# Editing a minibinder against a PaaI family thioesterase

The target was a PaaI family thioesterase from a Clostridiaceae bacterium.

Target sequence: MKEDMTKLTQNDRVAELLGIRLAAVDIGYSLAELTIRQDHLNGVGTLHGGIIFSLADYAFAVAVNSGGVPTLAVNANISYFKPPRGPVVRAEAKVISSGRKVCCCEVEIRDDDGTPVAKFSGTGYRKTVPSKGE

Starting binder sequence: SEKKAFIIAELEKLVEAIKESDEDEEDLEIMMVVYVSQVFQQYGVENSSKLFQILSDKLNDGVDLEDIVDDIIALFEN

This is the structural model for those sequences.
Amino acid sequence: MKEDMTKLTQNDRVAELLGIRLAAVDIGYSLAELTIRQDHLNGVGTLHGGIIFSLADYAFAVAVNSGGVPTLAVNANISYFKPPRGPVVRAEAKVISSGRKVCCCEVEIRDDDGTPVAKFSGTGYRKTVPSKGE
Amino acid sequence: SEKKAFIIAELEKLVEAIKESDEDEEDLEIMMVVYVSQVFQQYGVENSSKLFQILSDKLNDGVDLEDIVDDIIALFEN
């Protein structure tokens, strides 16, 4: 089950482009990392909020797909608390509700020293075909 | 309370939108999940993981979408 997820993480071209790394994975759980680079910075020199979102989304996707059922992100919300100092930013995703059709996952994003940076909440939809009867 | 009443009102709007829509069933299902998720997140619904499990079970059982939302509304009325 963990090994089936390796193919999905290896095919994520956005994660490769940004330098996002998978540090740990288990059923309903992931830990992803990013080492801040100059080309990740916004116009005022802090880690771009879009990069933070991409890191969180990656961790979310790994966690919700860890059970082997393809799951699409259909809703996400992020709140940004504080720009990270780096050098490494981490996103820890935990599935808090897992059903056959719908799941929910929370992602905590933290600076290298553990300081909270952002919180991501997402809803996943699983493309399993329900029985309609007839 | 006013929070519960506002949640119910938002979900009732969703029921009417489902009834009036000519979208295909899968797109409607996704839109419903999105809207319910947004309402729960916006109003800080307690025990939302339990409610999402109920939503998932009913979708898996093929319950009509408007009936699913009505069932969720009923949980808030009690």

All structures were predicted, and every outcome came from comparing computed interfaces, not from measurement.

## Leucine for Phe52, threonine for Asn60, isoleucine for Leu75

The first step put leucine in place of Phe52, threonine in place of Asn60 and isoleucine in place of Leu75, in a binder that could not yet be placed reliably on the target. The result was a better predicted binder and became the parent sequence. On helix 3, Leu52 rested against the target's Cys104 and Thr60 against its Arg100, while Ile75 on helix 4 made no lasting contact. Since the edits came together, none could take the credit alone.

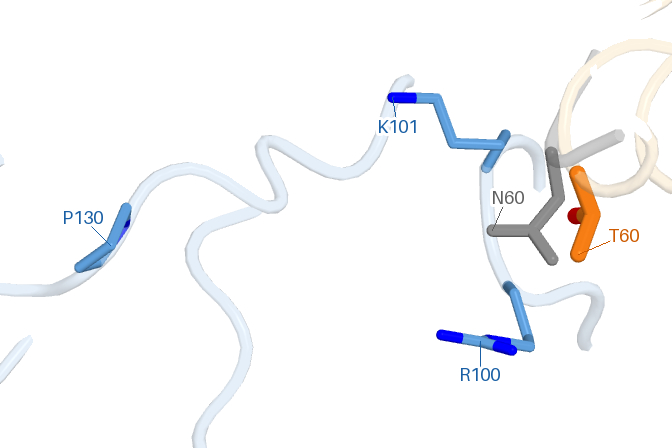
Threonine (orange) in place of the binder's Asn60 (gray), with target residues Arg100, Lys101 and Pro130 in blue. Throughout, dashed lines are the polar contacts of just the one model drawn; the text counts only contacts that most of the models share.

## Glycine for Val34

Next came glycine in place of Val34, a helix 2 residue that leaned on the target's Val74. This was expected to help greatly, and it was carried forward. Gly34 only grazed target Val74 and Asn75, but the surrounding interface rearranged. The binder's Glu26 reached target Tyr125, and its Ser37 and Gln53 formed hydrogen bonds to target Thr123 and the Gly99 backbone, respectively. Binder Val33 left target Tyr125, and Ser37 gave up a backbone hydrogen bond to Asn75. Glycine usually destabilizes a helix, so the likely benefit was room for the helices to settle against the target's strands.

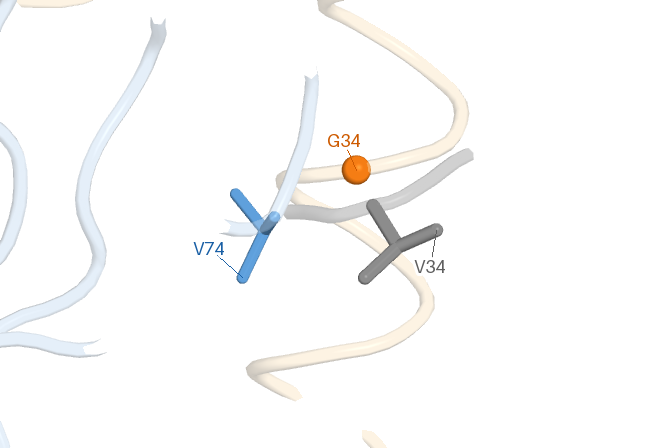
Glycine in place of binder Val34, beside target Val74.

## Valine for Ser49

Valine in place of Ser49 altered a helix 3 contact with the target's Cys104. It gave a far poorer predicted binder, with no dependable placement on the target. There were no new contacts to interpret, though a branched side chain may have been too bulky here.

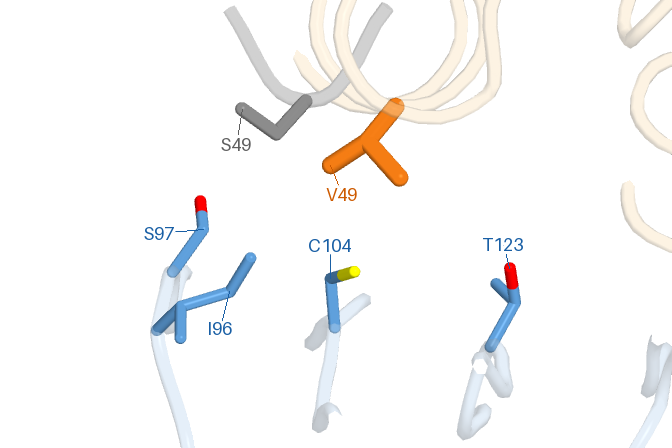
Valine in place of binder Ser49, with target Ile96, Ser97, Cys104 and Thr123.

## Valine for Glu29

Glu29 on helix 2 formed a salt bridge with the target's Lys101 and lay against its Tyr125, hydrogen bonding to it as well. Valine in place of Glu29 was expected to hurt badly. The complex could no longer be modelled with confidence, plausibly because a short hydrocarbon supplied neither the charge nor the hydrogen bond that had located this helix.

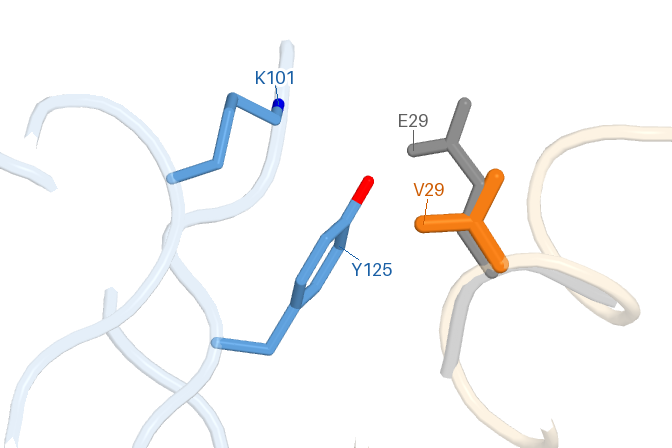
Valine in place of binder Glu29, with target Lys101 and Tyr125.

## Phenylalanine for Ser56

Ser56 on helix 3 hydrogen bonded to the target backbone at Arg100, Lys101 and Val102, and nestled against Val102. With phenylalanine in place of Ser56, predicted binding was much poorer. The ring still touched Val102 but could not make those bonds. The binder's Ser49 and Gln53 found new contacts and its Leu52 left target Cys104, suggesting that the bulk displaced the helix.

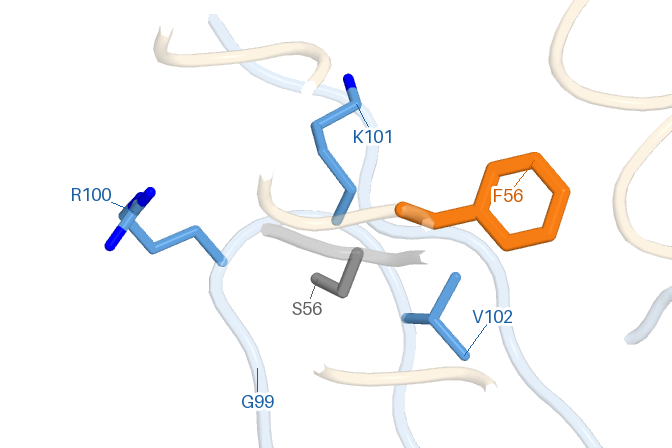
Phenylalanine in place of binder Ser56, with target Gly99, Arg100, Lys101 and Val102.

## Alanine for Leu52

Alanine in place of Leu52 shortened a side chain that sat against the target's Cys104. The edit was expected to hurt. Ala52 merely brushed target Ser97, Val102, Cys103 and Cys104, while binder Ser49 traded Cys104 for target Ile96 and binder Ser37 lost target Thr123. Leucine probably filled a space that alanine could not.

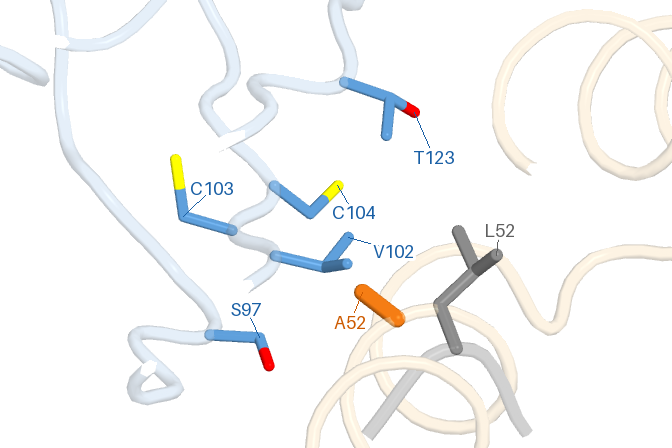
Alanine in place of binder Leu52, with target Ser97, Val102, Cys103, Cys104 and Thr123.

## Serine for Gln38, phenylalanine for Gln53, glutamine for Ser56

This step combined serine in place of Gln38, phenylalanine in place of Gln53 and glutamine in place of Ser56. The old residues all hydrogen bonded to the target: Gln38 to Asn75, Gln53 to Ser97 and the Gly99 backbone, and Ser56 to the backbone just beyond. The combination was a far poorer predicted binder. Ser38 hardly reached Asn75, Phe53 lay on target Ser97 and Ser98, and Gln56 kept the bonds to target Arg100 and Lys101 but not Val102. The binder's Ser49 and Leu52 both left target Cys104. Crowding at position 56 was a reasonable suspect, although this step did not isolate it.

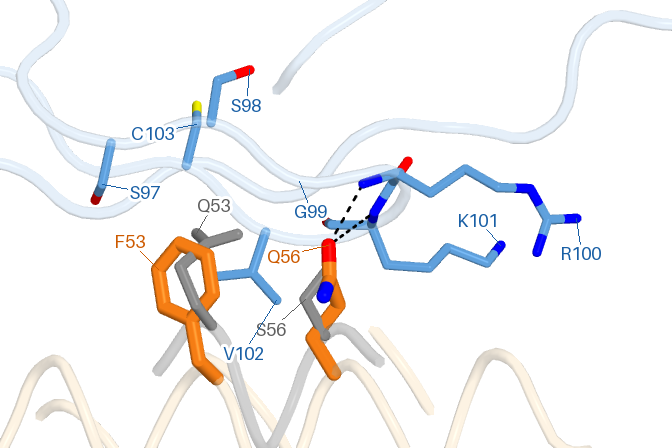
Glutamine in place of binder Ser56 and phenylalanine in place of Gln53, with target Ser97 through Cys103.

## Tyrosine for Gln41

On helix 2, Gln41 touched and hydrogen bonded to the target's Asn77. Tyrosine in place of Gln41 left predicted binding about the same, and the parent sequence stood. Tyr41 kept the packing without the bond, so either that bond mattered little or the ring compensated.

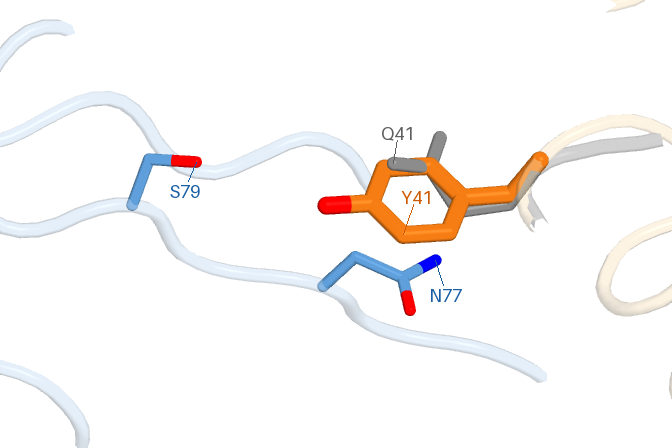
Tyrosine in place of binder Gln41, with target Asn77 and Ser79.

## Tyrosine for Thr60

Tyrosine in place of Thr60 enlarged the binder residue resting on Arg100 in the target's loop. It was expected to help and entered the parent sequence. Tyr60 both lay against Arg100 and hydrogen bonded to it. A broad ring tipped with a hydroxyl probably suited arginine's long side chain and flat charged end.

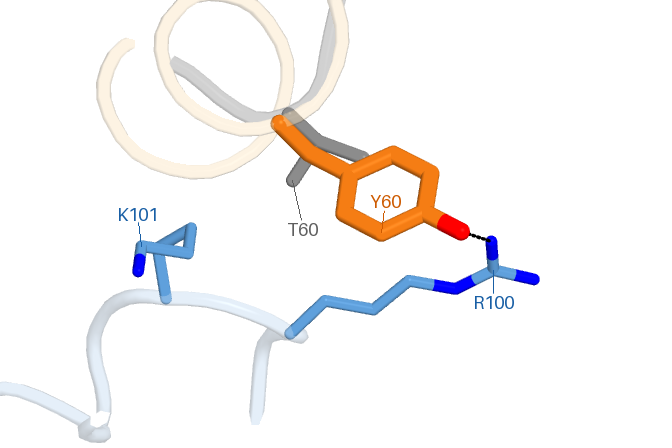
Tyrosine in place of binder Thr60, with target Arg100 and Lys101.

## Asparagine for Ser56

Asparagine in place of Ser56 offered an amide to the target backbone where the binder had used a hydroxyl. This made a much poorer predicted binder. Asn56 still bonded to target Arg100, Lys101 and Val102, but on helix 2, Val33 left target Val74, and Ser37 and Gln38 lost their hydrogen bonds. Even modest extra bulk seemed to change how the whole binder sat.

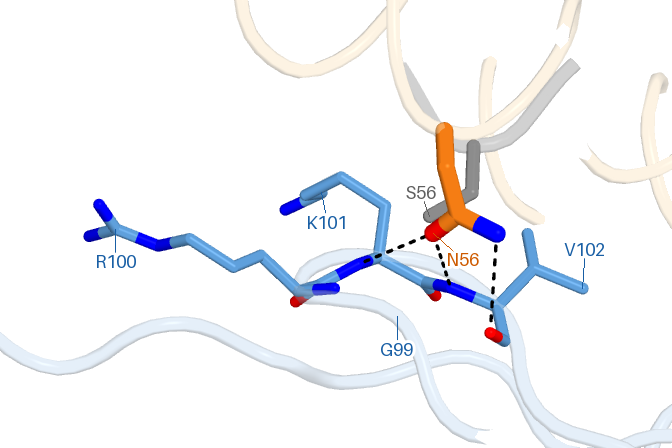
Asparagine in place of binder Ser56, with target Gly99, Arg100, Lys101 and Val102.

## Aspartate for Tyr60

Aspartate in place of Tyr60 exchanged the binder's ring against target Arg100 for a negative charge. The exchange was expected to hurt. Asp60 did form a salt bridge with Arg100, and binder Glu26 gained hydrogen bonds to target Thr128, but binder Ser56 lost its bond to the Arg100 backbone. Charge pairing apparently did not replace tyrosine's reach and surface.

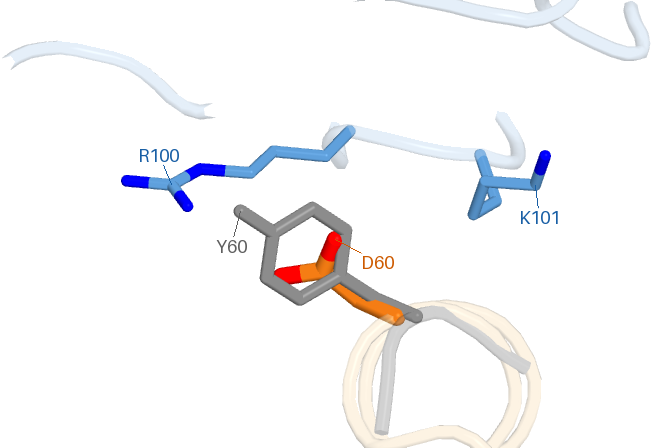
Aspartate in place of binder Tyr60, with target Arg100 and Lys101.

## Glycine for Gln38

Glycine in place of Gln38 removed the helix 2 side chain that bonded to the target's Asn75. Predicted binding was essentially unchanged, and the edit was not kept. Gly38 scarcely met Asn75, and binder Ser37 lost its bond to target Thr123, while binder Glu26 and Val33 picked up target Thr128 and Tyr125. The lost bonds were probably dispensable or offset by these gains.

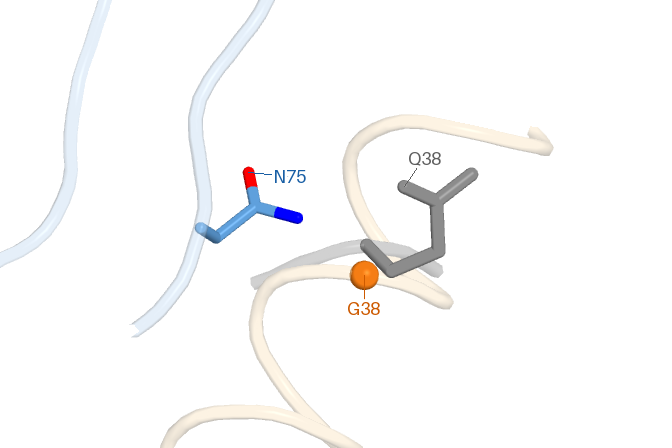
Glycine in place of binder Gln38, beside target Asn75.

## Leucine for Gln41, histidine for Ser49, glutamine for Tyr60

Leucine in place of Gln41, histidine in place of Ser49 and glutamine in place of Tyr60 changed the binder's contacts with target Asn77, Cys104 and Arg100, respectively. Together they were expected to hurt severely. Each new residue still touched the same partner, and His49 also reached target Ile96, but the hydrogen bonds to Asn77 and Arg100 were gone. Earlier steps made bulk at position 49 and loss of the tyrosine plausible causes, though their shares could not be separated.

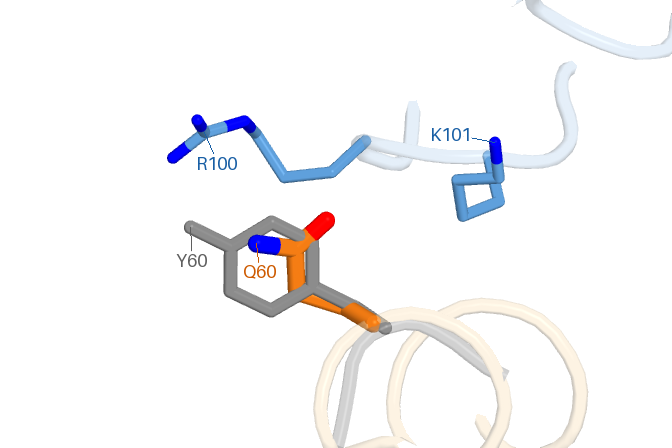
Glutamine in place of binder Tyr60, with target Arg100 and Lys101.

## Tyrosine for Leu59

Leu59 on helix 3 lay against the target's Lys101. Tyrosine in place of Leu59 produced a far poorer predicted binder, whose position on the target became uncertain. The larger ring may not have fitted beside the lysine, but there were no reliable contacts to confirm this.

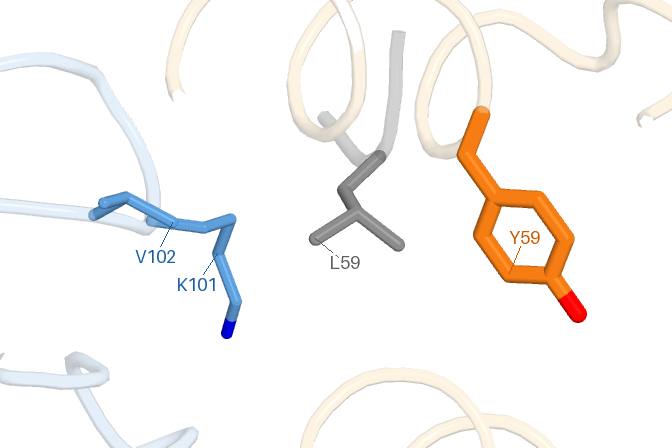
Tyrosine in place of binder Leu59, with target Lys101 and Val102.

## Aspartate for Asn47

Aspartate in place of Asn47 added a charge at a binder loop position with no persistent target contact. The edit was expected to make little difference, so the parent sequence remained. Binder Glu26 gained a bond to the target's Thr128 backbone, but Asp47 itself stayed unengaged, which likely explained the indifference.

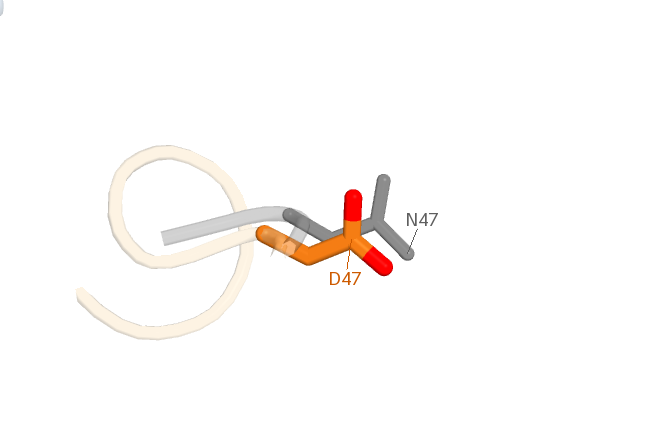
Aspartate in place of binder Asn47, with no target residue near enough to draw.

## Glutamate for Gln53

Gln53 on helix 3 hydrogen bonded to the target's Ser97 and Gly99 backbone. Glutamate in place of Gln53 gave a comparable predicted binder and was not adopted. Glu53 lost the Gly99 bond but touched and bonded to Ser97, so a similar shape was perhaps enough.

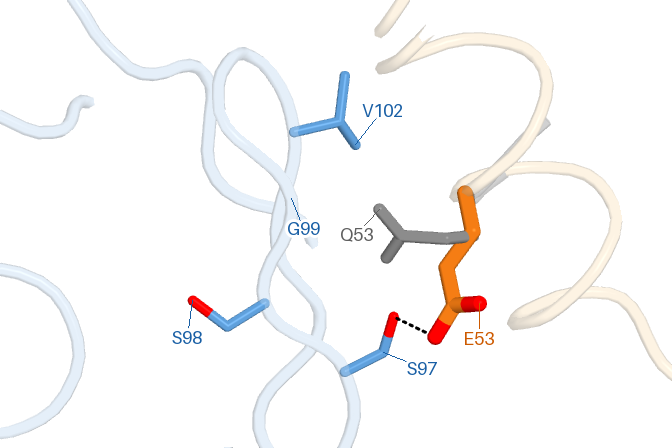
Glutamate in place of binder Gln53, with target Ser97, Ser98, Gly99 and Val102.

## The design with Gly34, Leu52, Tyr60 and Ile75

The best design carried glycine in place of Val34, leucine in place of Phe52, tyrosine in place of Asn60 and isoleucine in place of Leu75. It was a far better predicted binder than the start, with a confidently modelled interface along helices 2 and 3.

Final sequence: SEKKAFIIAELEKLVEAIKESDEDEEDLEIMMVGYVSQVFQQYGVENSSKLLQILSDKLYDGVDLEDIVDDIIAIFEN

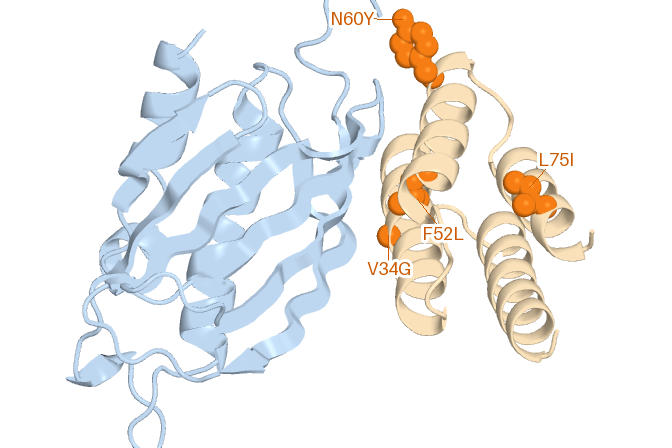
The final complex, with the target pale blue, the binder pale orange and side chains that differ from the start as orange spheres.

On helix 3, the predictions favored a close fit to the target from Ser97 to Cys104: a small serine at 49, leucines at 52 and 59 for packing, serine at 56 to bond to the backbone, and tyrosine at 60 against Arg100. On helix 2, they favored glycine over valine at 34, and glutamate at 29 to engage target Lys101 and Tyr125. The binder's Glu26, Ile30, Val33 and Ser37 also lined the interface but were never edited, while positions 38, 41, 47 and 53 tolerated the single edits tried.

The predictions argued against enlarging binder residues 49, 56 or 59, trimming Leu52, making Glu29 hydrophobic, or trading Tyr60 for a short acid. Overall, they favored side chains that fitted the available space over ones that merely kept hydrogen bonds or added a salt bridge.